Editing a minibinder against FabZ

The target was the 3-hydroxyacyl-[acyl-carrier-protein] dehydratase FabZ from Myxococcus xanthus.

Target sequence: MDIGEILNLLPHRYPFLLVDRVVEIIPGQKLTAYKNVTINEPFFNGHFPGHPVMPGVLILEALAQATAILAYKSENMDPSRKLTYLMGVDGARFRKPVLPGDRLQLEIEVVRHKGAVWKTKGLATVDGARVAEGEFLATVVDKDADAAESAAS

Starting binder: DKKIEEIFKYDEKLAKQYMKMKKFLFKFLKKNGDIKEYQKLYAKQMDALMKQWQKFMKKLMKKQ

Every structure and binding outcome here came from prediction, and none was measured.

The first step made Tyr42→Phe and Met50→Leu in the second helix of the starting binder, the initial baseline. Tyr42 had touched target His12 and Phe16 and hydrogen-bonded to Glu61, while Met50 lay against target Phe16, Pro55 and Leu58. The predicted interaction was undisturbed by these edits, and the baseline stayed. Both replacements kept those neighbours, suggesting that the lost hydrogen bond was dispensable.

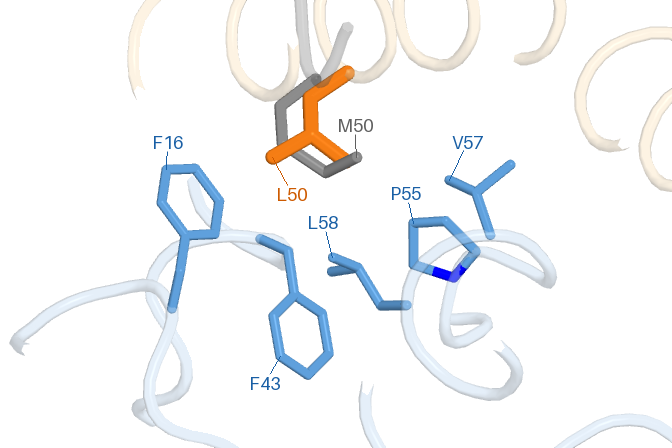
Met50→Leu, with the old side chain in gray, the new in orange, and target residues including Phe16, Pro55 and Leu58 in blue. Throughout, dashed lines are the polar contacts of just the one model drawn; the text counts only contacts that most of the models share.

Step two combined Met50→Leu with Tyr18→Met and Met19→Asn in the first helix. Tyr18 had contacted target Val57 and Leu86 and hydrogen-bonded to Glu61; Met19 rested on target Gly88 and Val89. Under these edits, computed affinity did not appreciably move, and none was kept. Met18 touched only target Leu60, while Asn19 hydrogen-bonded to the backbone of target Val89, so losses and gains may have cancelled.

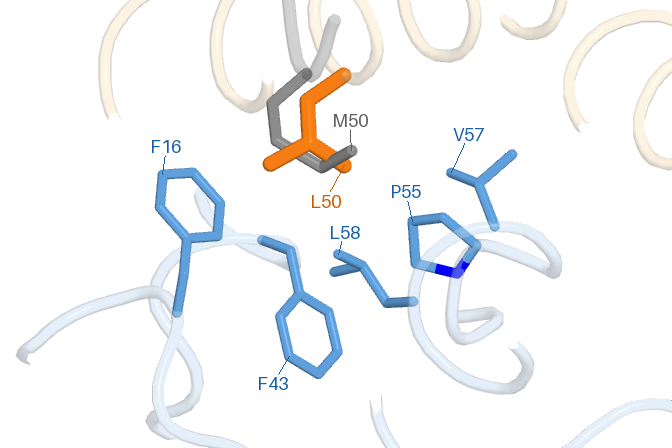
Met50→Leu among target Phe16, Phe43, Pro55, Val57 and Leu58.

Step three paired Tyr42→Phe with Gln39→Met, a helical turn away. Gln39 had hydrogen-bonded to the backbone of target Pro11. With this pair, affinity for the target was predicted to increase, and both edits entered the baseline. Met39 lay against target Pro11 and His12, and Phe42 kept the tyrosine's packing. Since Phe42 had appeared in a neutral pair, nonpolar contact from Met39 was the likelier cause, though it was not tested alone.

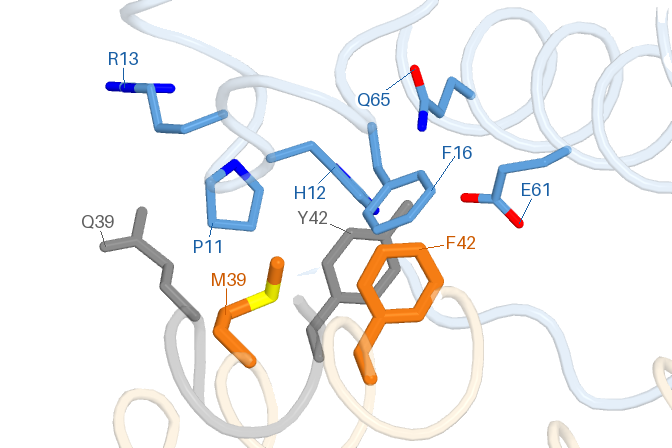
Tyr42→Phe and Gln39→Met beside target Pro11, His12, Phe16 and Glu61.

Step four made Lys22→Tyr and Lys30→Met in the first helix. Lys22 had formed a salt bridge with target Glu61 and touched Leu86; Lys30 had no lasting contact. The prediction for the pair: a slightly better binder, which became the baseline. Tyr22 hydrogen-bonded to target Glu61 and still met Leu86, while Met30 remained unengaged. Tyrosine may have suited this mixed site by offering both a hydroxyl and a nonpolar ring.

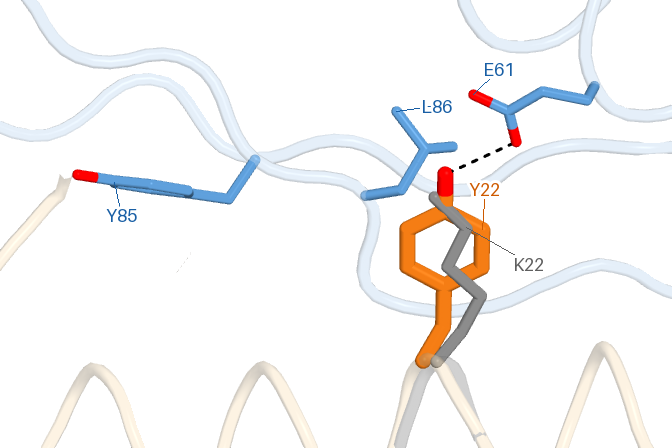
Lys22→Tyr with target Glu61, Tyr85 and Leu86.

Step five tried Met50→Leu with Met61→Ile, near the end of the second helix, where Met61 had touched target Phe48. Carrying these edits, the binder was predicted to be no different from the baseline, which stood. Leu50 kept the methionine's partners, and Ile61 reached target His51 as well as Phe48. Both sites apparently tolerated an exchange of hydrophobic side chains.

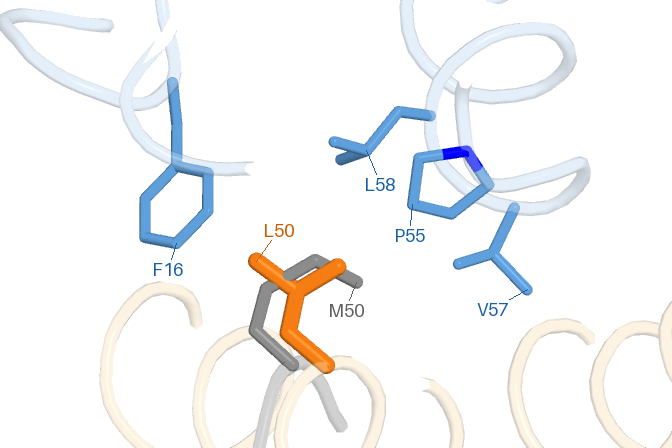
Met50→Leu near target Phe16, Pro55, Val57 and Leu58.

Step six joined Met50→Leu to Asp11→Gln. In the first helix, Asp11 had hydrogen-bonded to the backbone of target Gly56 and touched Phe94. The takeaway for this pair: modelled binding held steady, and neither edit was adopted. Gln11 reproduced those contacts, suggesting that the site did not require a negative charge.

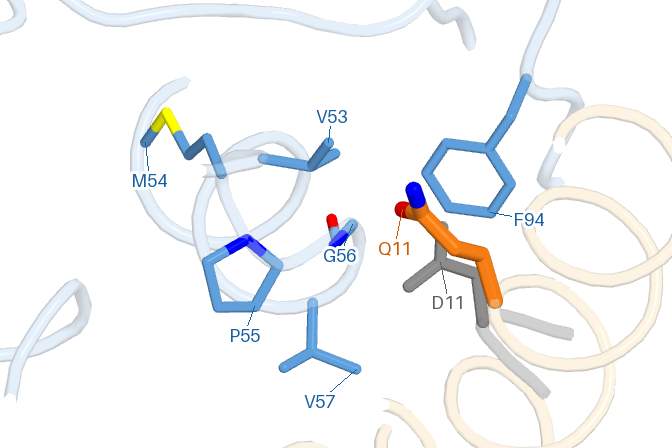
Asp11→Gln beside target Pro55, Gly56, Val57 and Phe94.

Step seven made Gln54→Asp and Met61→Ile in the second helix. Gln54 had no stable partner in this baseline, and Met61 lay on target Phe48. Due to these edits, the predicted interaction was slightly undermined, and they were dropped. Asp54 only grazed target Phe43, Asn45 and Phe48, while Ile61 again added target His51. Ile61 had been tolerated earlier, so the cost may have come from placing a charge beside aromatic rings.

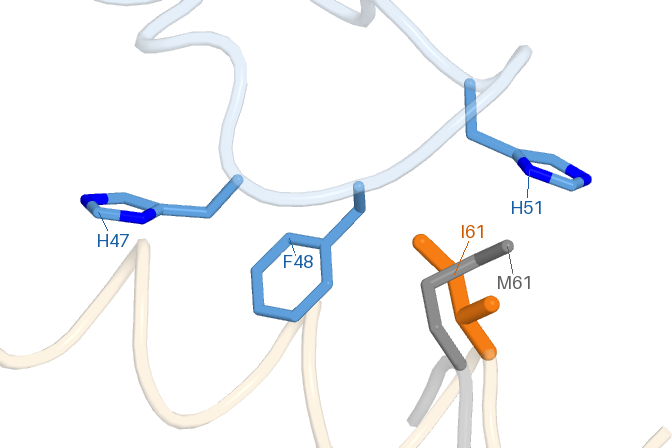
Met61→Ile with target His47, Phe48 and His51.

Step eight introduced Phe8→Asp, Met30→Asn and Trp53→Met. Phe8, in the first helix, had lain along target Phe94, Arg95, Lys96 and Pro97. Trp53, in the second, covered target Val53 and Pro55, and binder Met30 had no regular partner. Under these edits, computed affinity moved sharply downward, and the baseline was retained. Neither Asp8 nor Asn30 held on to the target, and Met53 shifted to target His47. Losing aromatic packing on both helices probably explained the fall, though each edit's share was unknown.

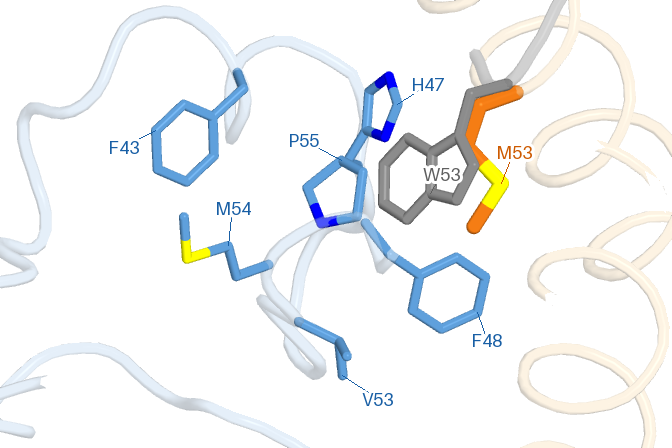
Trp53→Met among target His47, Phe48, Val53 and Pro55.

Step nine tested Ile4→Thr and Trp53→Phe. Ile4, early in the first helix, had touched target Pro97, and Trp53 sat on target Val53 and Pro55. With these edits, affinity was expected to stay put, and neither was carried forward. Thr4 still met target Pro97, while Phe53 kept the tryptophan's partners and added target Met54. A smaller aromatic ring seemed sufficient.

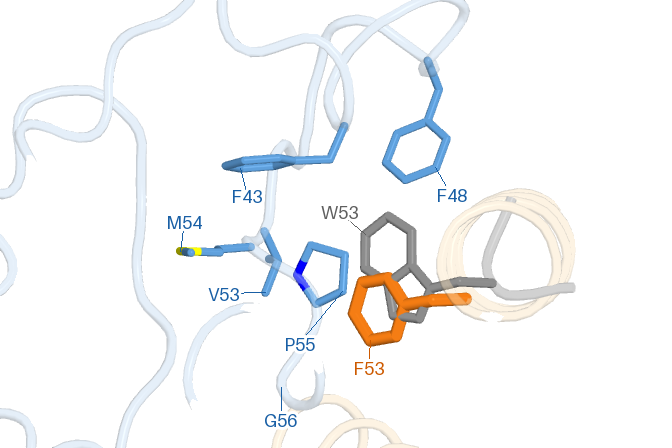
Trp53→Phe beside target Val53, Met54 and Pro55.

Step ten combined Tyr18→Leu, Met50→Leu and Trp53→Phe. Tyr18 had contacted target Val57, Leu60 and Val89 and hydrogen-bonded to Glu61; the other two residues shared target Pro55. The computed result for the trio: a slightly better binder, and the new baseline. Leu18 gave up target Glu61 but kept the nonpolar partners, Leu50 preserved its site's packing, and Phe53 rested on target Pro55. Leucine plausibly matched the aliphatic surroundings of binder position 18, although the gain belonged to the combination.

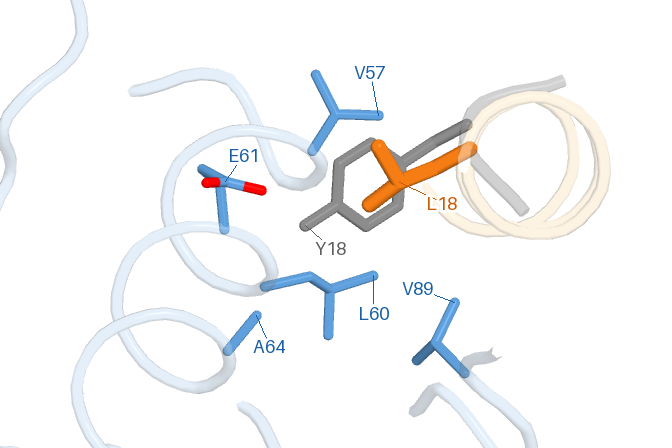
Tyr18→Leu among target Val57, Leu60, Glu61 and Val89.

Step eleven made Met19→Asn, Leu29→Gln and Lys59→Glu. From the first helix, Met19 had touched target Val89 and Leu29 had touched target Tyr85; Lys59, in the second, had no persistent contact. Carrying these edits, the design was predicted to bind slightly more strongly than the baseline, and replaced it. Asn19 hydrogen-bonded to the backbone of target Val89 and Gln29 to target Tyr85, while Glu59 stayed free. Adding hydrogen bonds along this strand without sacrificing packing may have helped, though Asn19 had brought no net gain with its companions in step two.

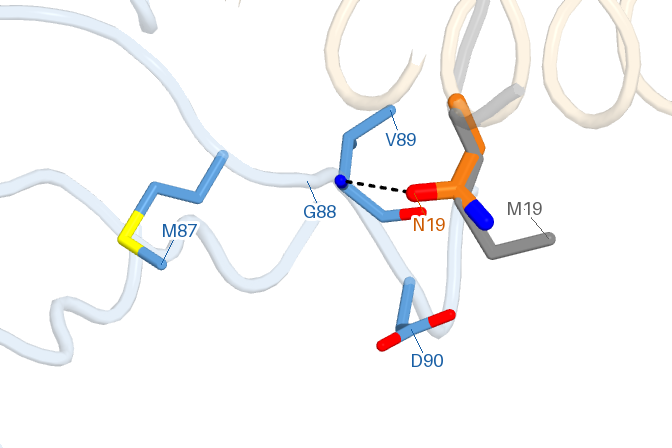
Met19→Asn alongside target Met87, Gly88, Val89 and Asp90.

Step twelve tried Tyr22→Phe, Tyr38→Ala and Met61→Ile. Tyr22 had hydrogen-bonded to target Glu61, Tyr38 leaned on target Tyr85 from the second helix, and Met61 now touched target His51. The takeaway for these edits: predicted binding deteriorated, and they were discarded. Phe22 still packed but could not hydrogen-bond, Ala38 lost contact, and Ile61 met target Phe48 and His51. The missing hydroxyl, the missing ring or both could have been responsible.

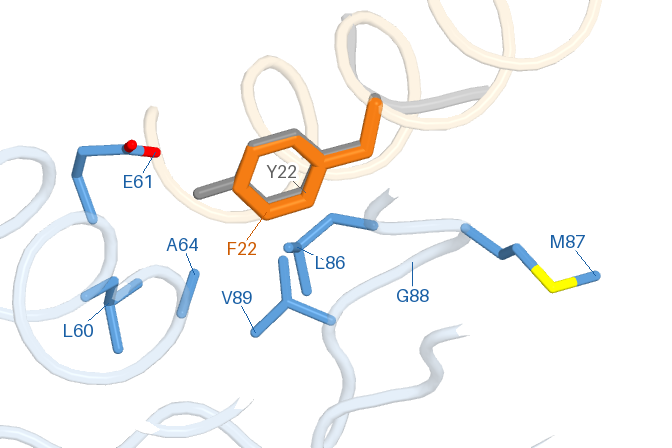
Tyr22→Phe with target Glu61, Ala64, Leu86, Gly88 and Val89.

Step thirteen made Leu18→Trp and Met57→Thr. Leu18 had nestled against target Val57, Leu60 and Val89, while Met57, in the second helix, merely brushed target His51 and Val53. Due to this pair, the modelled interaction was undermined, and the baseline stayed. Trp18 additionally reached target residues including Ala64 and Phe136 and hydrogen-bonded to Glu61; Thr57 met target Phe48. These richer contacts did not explain the decline. Binder Asn19 and Tyr22 both lost packing against target Val89, however, so the bulky ring may have displaced its neighbours.

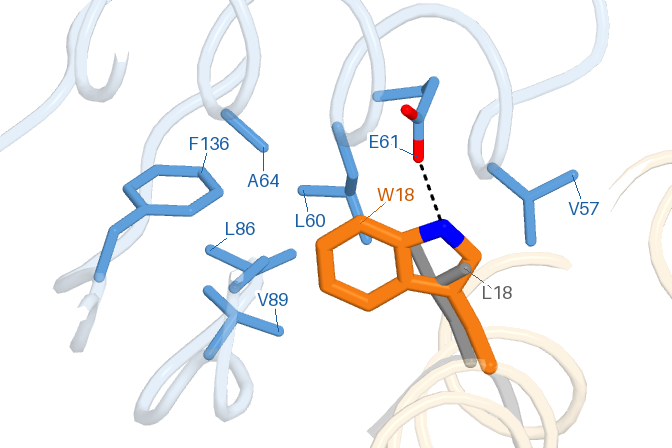
Leu18→Trp among target Val57, Leu60, Glu61, Val89 and Phe136.

Step fourteen introduced Asp11→Asn and Asp47→Asn. Asp11 had engaged target Gly56 and Phe94, and Asp47, in the second helix, skimmed target Phe16. Under these edits, predicted affinity did not noticeably move, and neither was kept. Asn11 preserved the backbone hydrogen bond and Asn47 settled against target Phe16, suggesting that neither charge was essential.

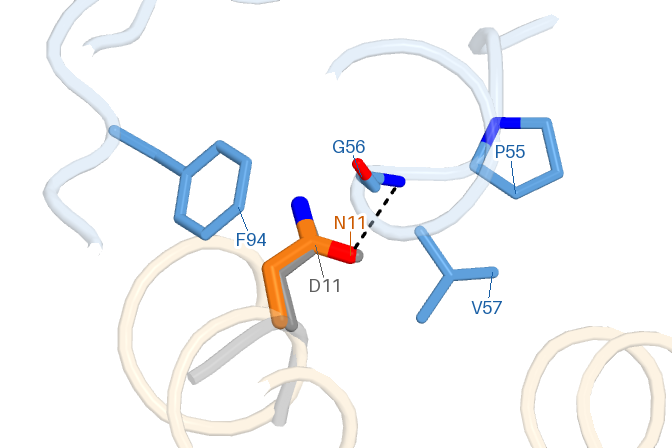
Asp11→Asn near target Pro55, Gly56, Val57 and Phe94.

The best design was the baseline from step eleven, with a confidently modelled interface and far better predicted binding than the start. It carried Tyr18→Leu, Met19→Asn, Lys22→Tyr, Leu29→Gln, Lys30→Met, Gln39→Met, Tyr42→Phe, Met50→Leu, Trp53→Phe and Lys59→Glu.

Final binder: DKKIEEIFKYDEKLAKQLNKMYKFLFKFQMKNGDIKEYMKLFAKQMDALLKQFQKFMKELMKKQ

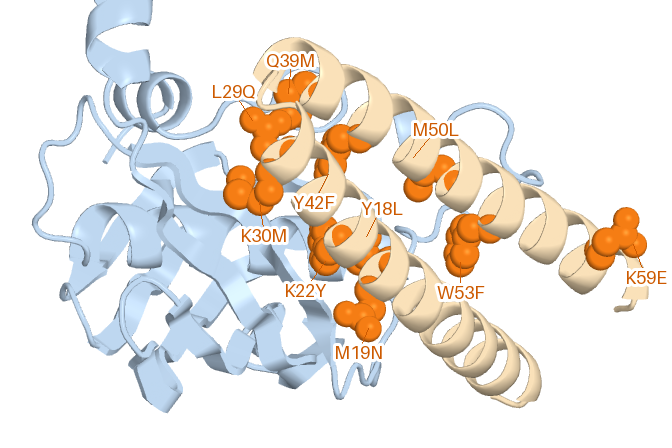
The final complex, with the target pale blue, the binder pale orange and side chains that differ from the start as orange spheres.

On the binder's first helix, the predictions favored an aromatic residue at position 8 against target Phe94 to Pro97, and a compact hydrophobic one at 18 against target Val57, Leu60 and Val89. They favored polar groups where a partner was available: binder positions 11 and 19 for the backbones of target Gly56 and Val89, tyrosine at 22 for target Glu61, and glutamine at 29 for target Tyr85.

On the second helix, they favored mostly hydrophobic packing: tyrosine at 38 on target Tyr85, methionine at 39 on target Pro11 and His12, nonpolar residues at 42, 46 and 50 around target Phe16, and a ring at 53 on target Pro55. They disfavored combinations that stripped the rings from binder positions 8 and 53, removed both the hydroxyl at 22 and the ring at 38, put tryptophan at 18 or, more mildly, put aspartate at 54. Because edits always came in groups, each single-position preference remained an inference.